Client: How does an antibody grip a helical surface where exposed hydrophobic side chains sit among lysines, an arginine and aspartates? That is the problem posed by this site on YlxQ, a putative ribosomal protein from Eubacteriales.

The target sequence: MDRIYSLLGLAKKAGQLLSGDETCERAIKSGKSVLVIVAEDASENTKDKFKSMCVFRDISYRVYGEKLELGRCTGKEIRSVISIQSKDFKNGLLKLIDNQINESGGEGIG

The starting Fv: VH: QVQLVQSGAEVKKPGASVKVSCKAFGYTFTLHPIHWVRQAPGQGLEWVGWIHPVLGFTNYAQKFQGRVTMTRDTSISTAYMELSRLRSDDTAVYYCARQGRGKLALDIWGQGTMVTVSS VL: DIQMTQSPSSVSASVGDRVTIACRASESVLTDLNWYQQRPGKAPQLLIYAADTLHSGVPSRFSGSGSGTDFTLTINSLQPEDFATYYCQQLYDMKSTFGGGTKLEIK

The two are predicted to dock like this:
């Protein structure tokens, strides 16, 4: 299992991961979100929406993973968007995601 | 030393367009959204929209949707607001304002640009 | 869009008075509520952000309170330079809105 997906699973078990479009939007607006991850196969509208919201509020934003795998990590069928509430999980995830992005050519903000 | 400097006053006829510039000094332009706010003579503040300087994302107030375009040139740290199909009730002072980093507030304002629309 | 209603629209007061200005949002904006001061002929200036946090350099006689839908700006011991128009603004939504303003006039 990918180390990033394993860490996402741990964040969920710790109560530090929220998922779903409306739930993540509320977490961003309420100041609880410190990192948002949008699936690579999410629509461009979804990516643009959350990218704009995160930049507006100085929240770290990354495109990583597939909807199916993000759903699996969260105990759901599929998930396009997840939000991390813990700075410790954020820092660990960013280190892992940014290492993979440098090796495979992804994008992120923050 | 942190400041926003706007272009000079404009006089336009109904139906024309106006483009106001807002140049940033003394801070990293790319880290801060720029908002545009207008004020008709004797009236209150009216939010027009904002632009993200790196990604170019915009949000406009509904009443300006379709008539306003916000752009930027990051190489000269300048934001622009263009308002088309001008009407007499577009006569106002137009301000640009910086959104503070890590705060949801407009912490630096330009001096304002008077746009007068008269036939 | 979130509507912001300020009251009163104007206030007459004397130097040394305590003045309270109210701002009501049509739906919750949590604490993403700002207050601005605008002196005649000048650009607005930030006074308070996050409902109750004073911006750098703002005198301590200014204070803000509230959350959700109901917010208050208070000026204790009014000074001559405080005669201006005051605006609340929500930035909870990416489509921001301002209140209608409250003009504070010398009595």

Consultant: It has to cover the nonpolar patch while accommodating the charges around it. Structures and outcomes here are computed rather than measured, with each effect drawn from a comparison of predicted interfaces. Numbering is sequential along each chain.

At the start, target F56 is surrounded by heavy-chain W50, Q99 and L104 and light-chain L91 and M94. Heavy-chain H52 touches target V55, and light-chain D32 forms a salt bridge with target R57. This design is our first template, and any variant that ranks better takes over that role.

Client: What does heavy-chain Q99R do in CDR-H3?

Consultant: It is predicted to be harmless, and the template stays. Like glutamine, arginine donates a hydrogen bond to the backbone of target F56 and rests against that residue.

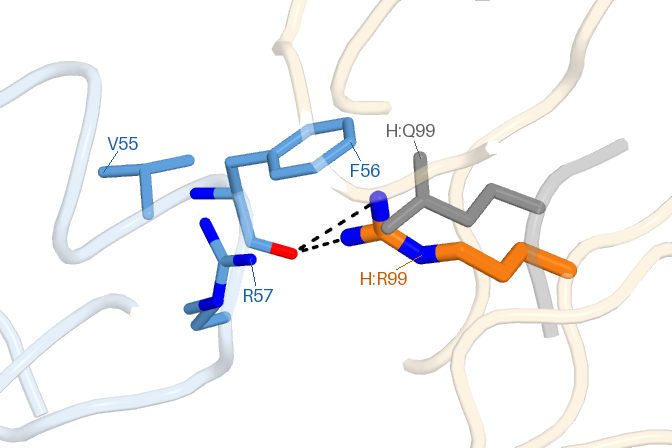
Heavy-chain Q99R near target V55, F56 and R57, with the old side chain gray, the new one orange and target residues blue. Only one of the repeated predictions is pictured each time, with dashes for its possible hydrogen bonds; the text follows the consensus of the predictions, so the two can differ.

Client: And heavy-chain H52W in CDR-H2?

Consultant: That ranks far worse. Histidine lies against target V55, whereas the tryptophan variant cannot be placed reliably. The double ring may be too large for the space.

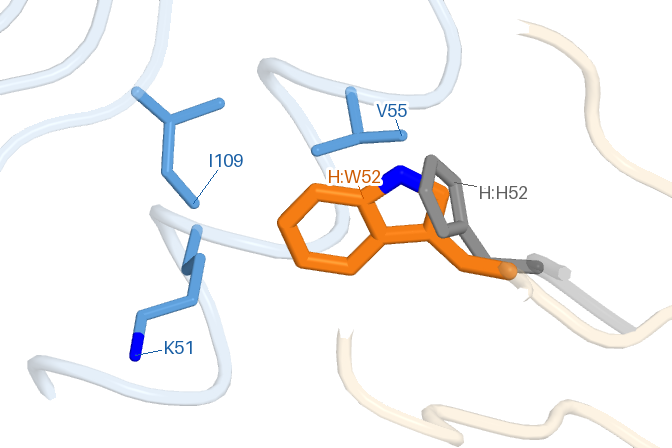
Heavy-chain H52W with target K51, V55 and I109.

Client: What about heavy-chain R101D in CDR-H3?

Consultant: It is predicted to bind worse. Arginine only grazes target D58, and the aspartate's placement is uncertain. Repulsion between the two carboxylates is a plausible cause.

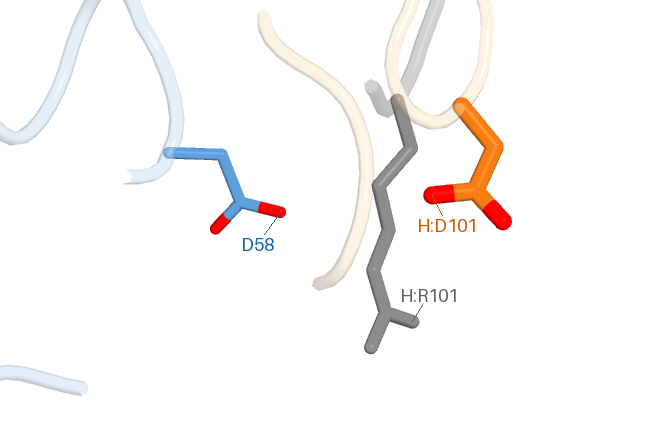
Heavy-chain R101D with target D58.

Client: How does heavy-chain F57V fare in CDR-H2?

Consultant: The modelled interface improves, so this becomes the template. Phenylalanine lies across target D48, K51 and S52, while valine meets S52 and V55. A compact side chain seems to suit this spot, trading charged neighbours for a nonpolar one.

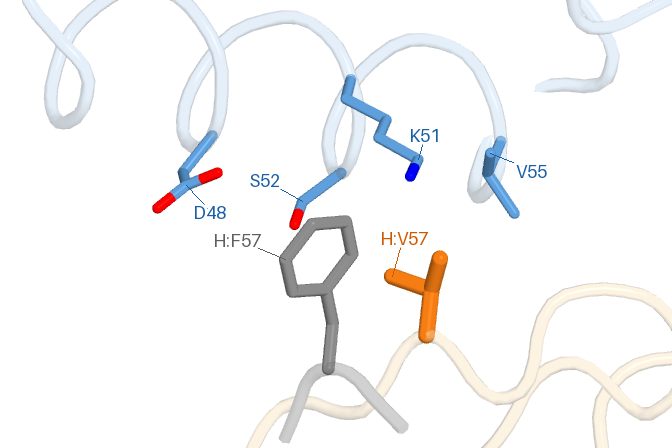
Heavy-chain F57V with target D48, K51, S52 and V55.

Client: What happens with heavy-chain Q99K?

Consultant: It ranks worse. Lysine gains a salt bridge with target D58 but gives up the hydrogen bond to the target F56 backbone. Since glutamine and arginine both make that bond, it appears to be worth more than the charge pair.

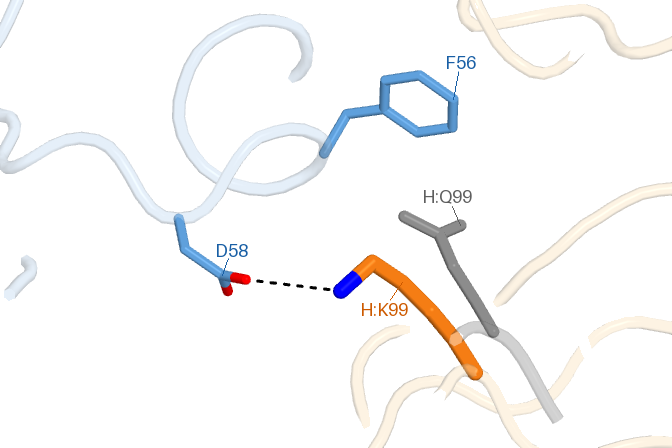
Heavy-chain Q99K with target F56 and D58.

Client: And light-chain Y92H in CDR-L3?

Consultant: The ranking hardly moves, and tyrosine stays. Either ring rests on target K29, and the hydrogen bond to target R57 comes from the binder's backbone, which probably explains the tolerance.

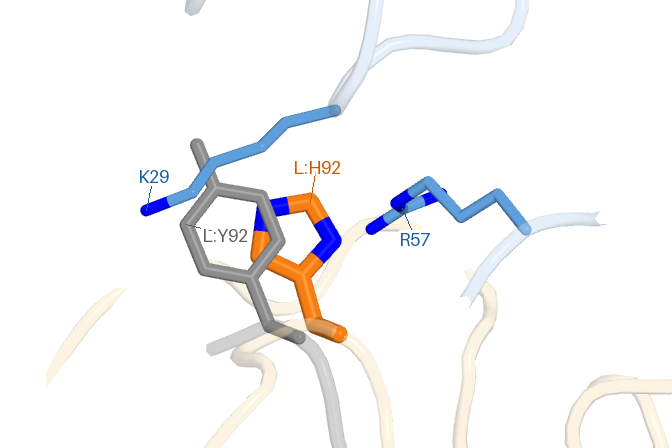
Light-chain Y92H with target K29 and R57.

Client: What comes of the round with heavy-chain W50K in CDR-H2?

Consultant: This variant is expected to be a much weaker binder. Tryptophan presses against target F56, while lysine yields no dependable structure. A flexible, charged chain is presumably a poor replacement for a broad aromatic face.

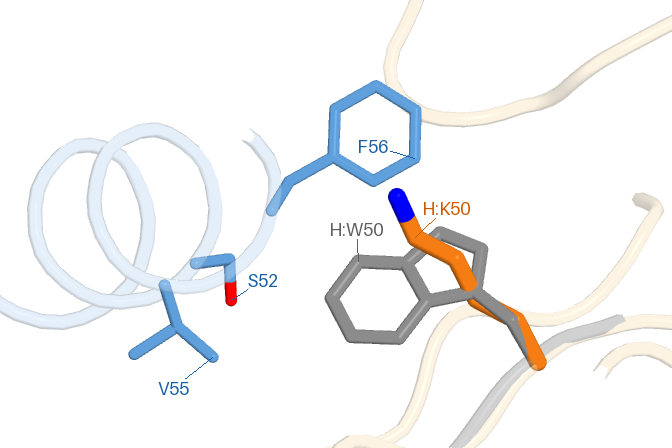
Heavy-chain W50K laid onto the earlier design's pose, with target S52, V55 and F56.

Client: How about heavy-chain Q99W?

Consultant: The modelled interface deteriorates sharply. Glutamine bonds to the target F56 backbone, but where tryptophan would sit is unclear. Its rigid bulk may prevent the same approach.

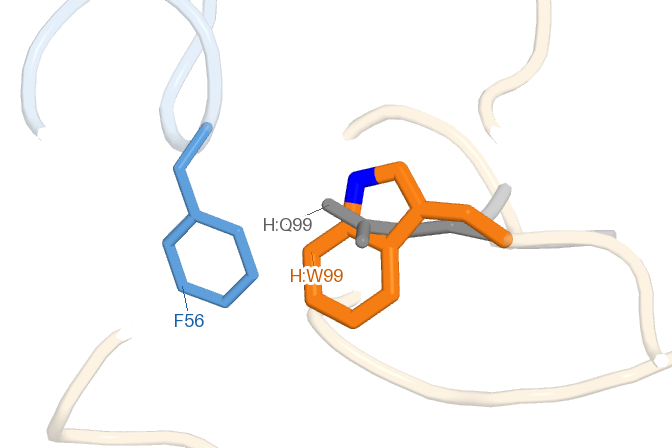
Heavy-chain Q99W with target F56.

Client: What does light-chain L91M do in CDR-L3?

Consultant: It is predicted to bind better and joins the template. Both side chains touch target F56, but contacts also appear between heavy-chain W50 and target S52, and between heavy-chain V57 and target K51. Unbranched, flexible methionine may let the whole pocket settle more closely.

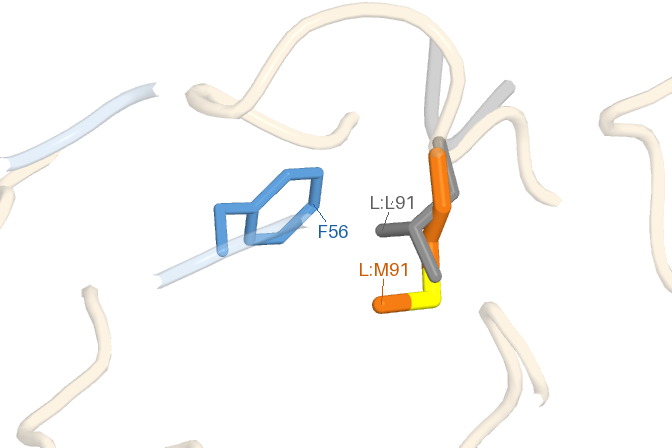
Light-chain L91M with target F56.

Client: And heavy-chain W50Y?

Consultant: That substitution is predicted to be harmful. Tryptophan now spans target S52, V55 and F56, whereas tyrosine reaches only F56. Together with the lysine result, this suggests that both aromatic character and ring size matter.

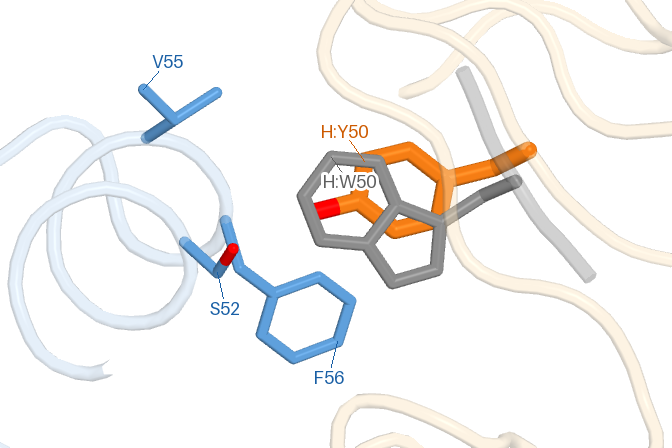
Heavy-chain W50Y with target S52, V55 and F56.

Client: What about heavy-chain V54G in CDR-H2?

Consultant: It ranks better and is carried forward. Neither residue keeps a steady hold on the target, so the contacts do not explain the gain. Glycine might allow the loop an easier turn.

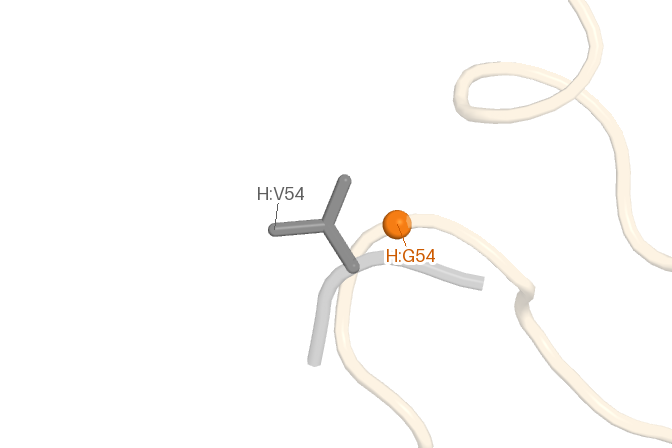
Heavy-chain V54G, with no target residue close enough to be drawn.

Client: How does heavy-chain R101I compare?

Consultant: It ranks about level, so arginine remains. In this template arginine forms a salt bridge with target D58, while isoleucine makes no lasting contact. The bridge apparently adds little, and the earlier aspartate penalty more likely reflects the added negative charge.

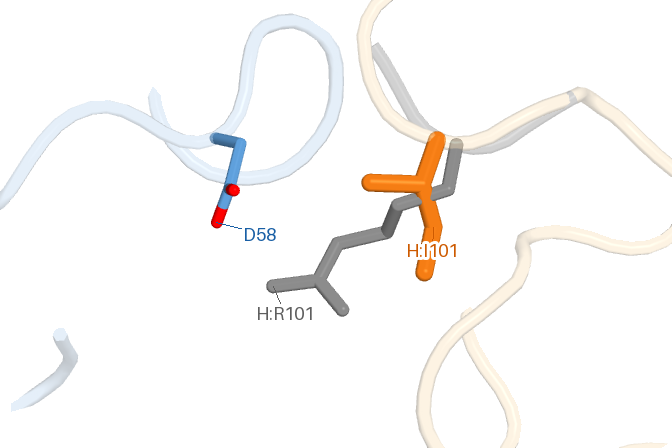
Heavy-chain R101I with target D58.

Client: And heavy-chain V57I?

Consultant: Predicted binding is much the same, and valine stays. Isoleucine retains target S52 and V55 and adds K51, which valine does not touch in the current template. Heavy-chain R101 also gains packing against target D58. Extra contacts evidently need not improve a design.

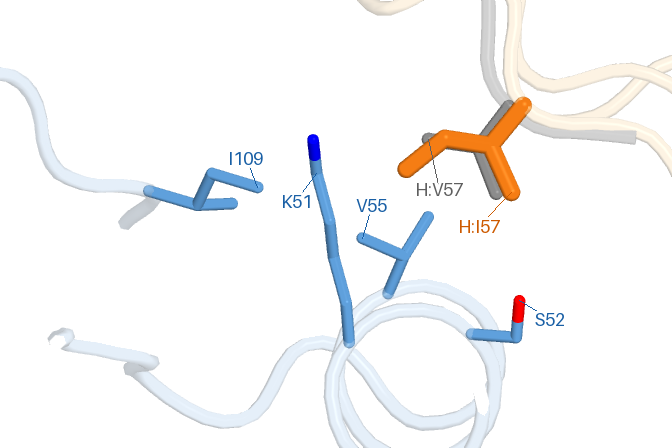
Heavy-chain V57I with target K51, S52, V55 and I109.

Client: What is the effect of heavy-chain H52Q?

Consultant: It is predicted to be harmless, leaving the template unchanged. Glutamine leans on target V55 as histidine does. Given the tryptophan result, moderate size seems more important here than a ring.

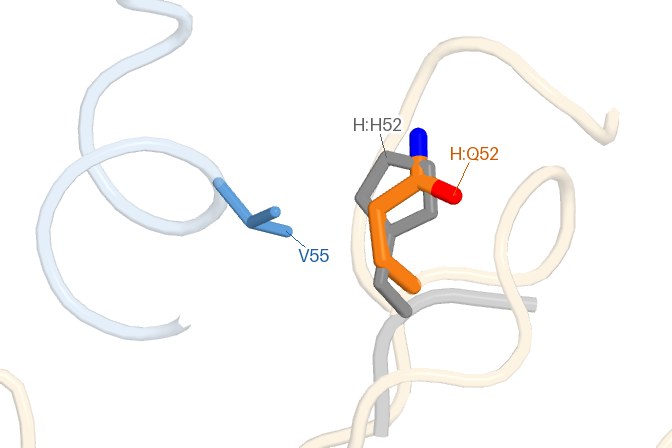
Heavy-chain H52Q with target V55.

Client: What happens with light-chain D93W in CDR-L3?

Consultant: It ranks far worse. Aspartate only brushes target K29 and F56, while tryptophan lies against E25, I28, K29 and M53. Elsewhere, heavy-chain L55 picks up target K51, and the heavy-chain G102 backbone bonds to target D58. However, heavy-chain L55 and V57 both lose target V55, and light-chain M91 loses target F56. The added bulk seems to pull the binder off the central patch.

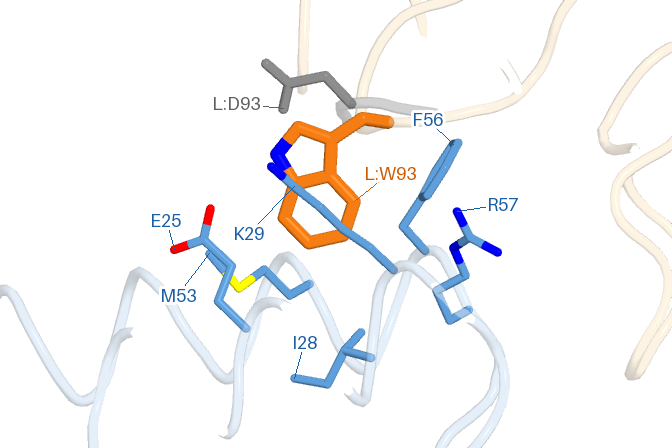
Light-chain D93W with target E25, I28, K29, M53, F56 and R57.

Client: And light-chain M91L?

Consultant: The modelled interface deteriorates, so methionine is kept. Both residues contact target F56, which leaves the difference unexplained, but the preference for methionine holds with heavy-chain G54 in place too.

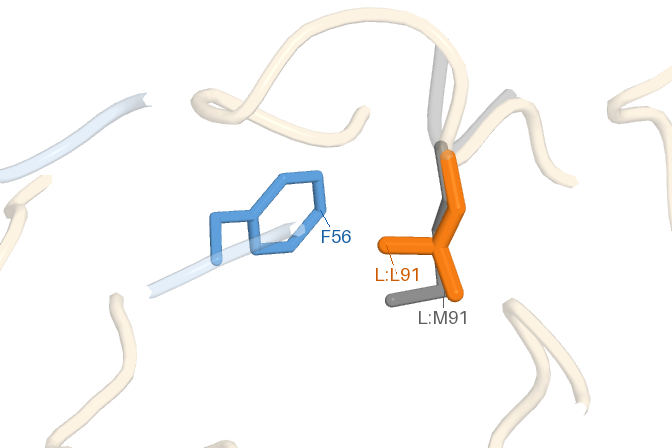
Light-chain M91L with target F56.

Client: How does heavy-chain V57K fare?

Consultant: It is predicted to bind far worse. Lysine still touches target S52, adds a hydrogen bond to it and forms a salt bridge with target D48, but it loses valine's contact with target V55. Those polar gains probably cannot repay the lost hydrophobic packing and the cost of stripping water from a charge.

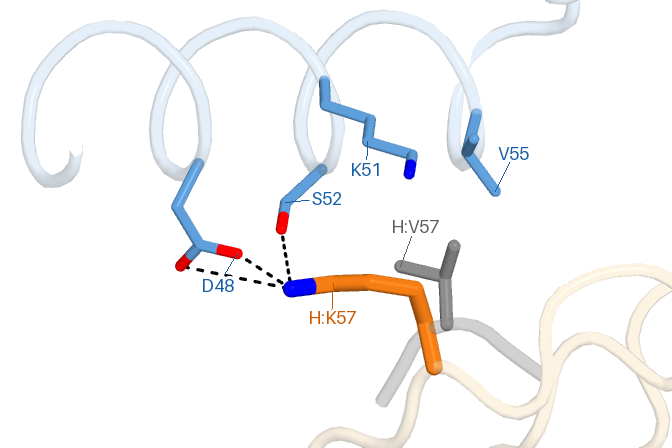
Heavy-chain V57K with target D48, K51, S52 and V55.

Client: What about heavy-chain P33I in CDR-H1?

Consultant: That substitution is predicted to be helpful and enters the template. Proline has no consistent contact with the target, whereas isoleucine reaches both V55 and F56. It likely extends the nonpolar cover over that pair.

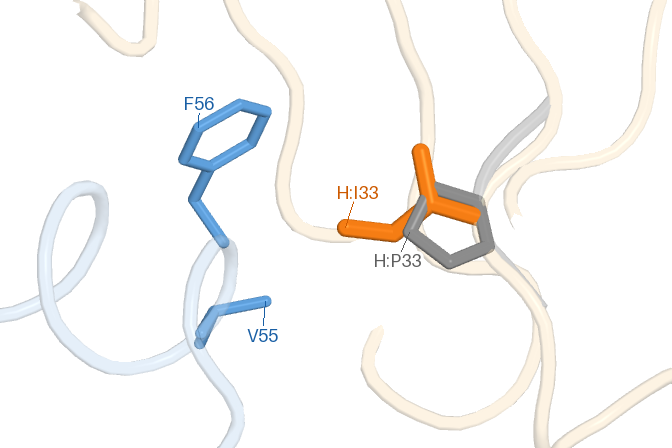
Heavy-chain P33I with target V55 and F56.

Client: Which design ranks best overall?

Consultant: The one combining heavy-chain P33I+V54G+F57V with light-chain L91M. It ranks far better than the start, and its interface is predicted with confidence.

Its sequence: VH: QVQLVQSGAEVKKPGASVKVSCKAFGYTFTLHIIHWVRQAPGQGLEWVGWIHPGLGVTNYAQKFQGRVTMTRDTSISTAYMELSRLRSDDTAVYYCARQGRGKLALDIWGQGTMVTVSS VL: DIQMTQSPSSVSASVGDRVTIACRASESVLTDLNWYQQRPGKAPQLLIYAADTLHSGVPSRFSGSGSGTDFTLTINSLQPEDFATYYCQQMYDMKSTFGGGTKLEIK

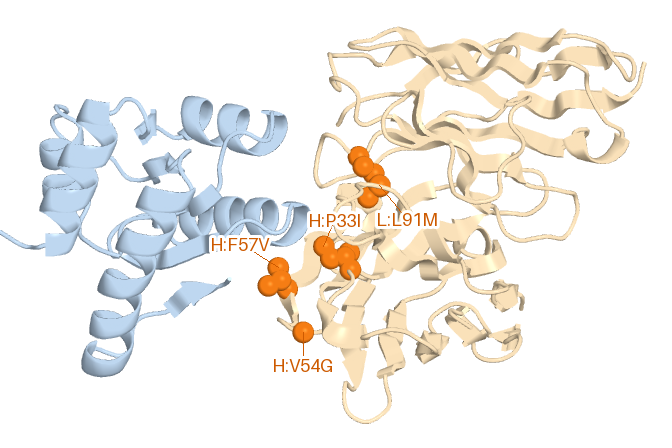
The whole final complex, with the target pale blue, the binder pale orange and side chains that differ from the start as orange spheres.

Client: So what does this target want from a binder?

Consultant: The predictions favor close, largely nonpolar packing around target V55 and F56. On the heavy chain, that means isoleucine at 33, tryptophan at 50, valine or isoleucine at 57, and a medium-sized histidine or glutamine at 52. Light-chain 91 does better with methionine than leucine. Heavy-chain L104 and light-chain M94 also line the pocket, though no round varies them.

Among polar contacts, the predictions favor a heavy-chain 99 that bonds to the target F56 backbone, as glutamine and arginine do. Light-chain D32 and D93 pair with target R57 and K29 in the best design. Heavy-chain 101 tolerates isoleucine, light-chain 92 tolerates histidine, and glycine is preferred to valine at heavy-chain 54, outside the contact surface.

The choices to avoid are tryptophan at heavy-chain 52 or 99 or light-chain 93, lysine at heavy-chain 50, 57 or 99, a smaller ring at heavy-chain 50, and aspartate at heavy-chain 101. In these models, new contacts around the rim do not make up for a loosened hold on target V55 and F56.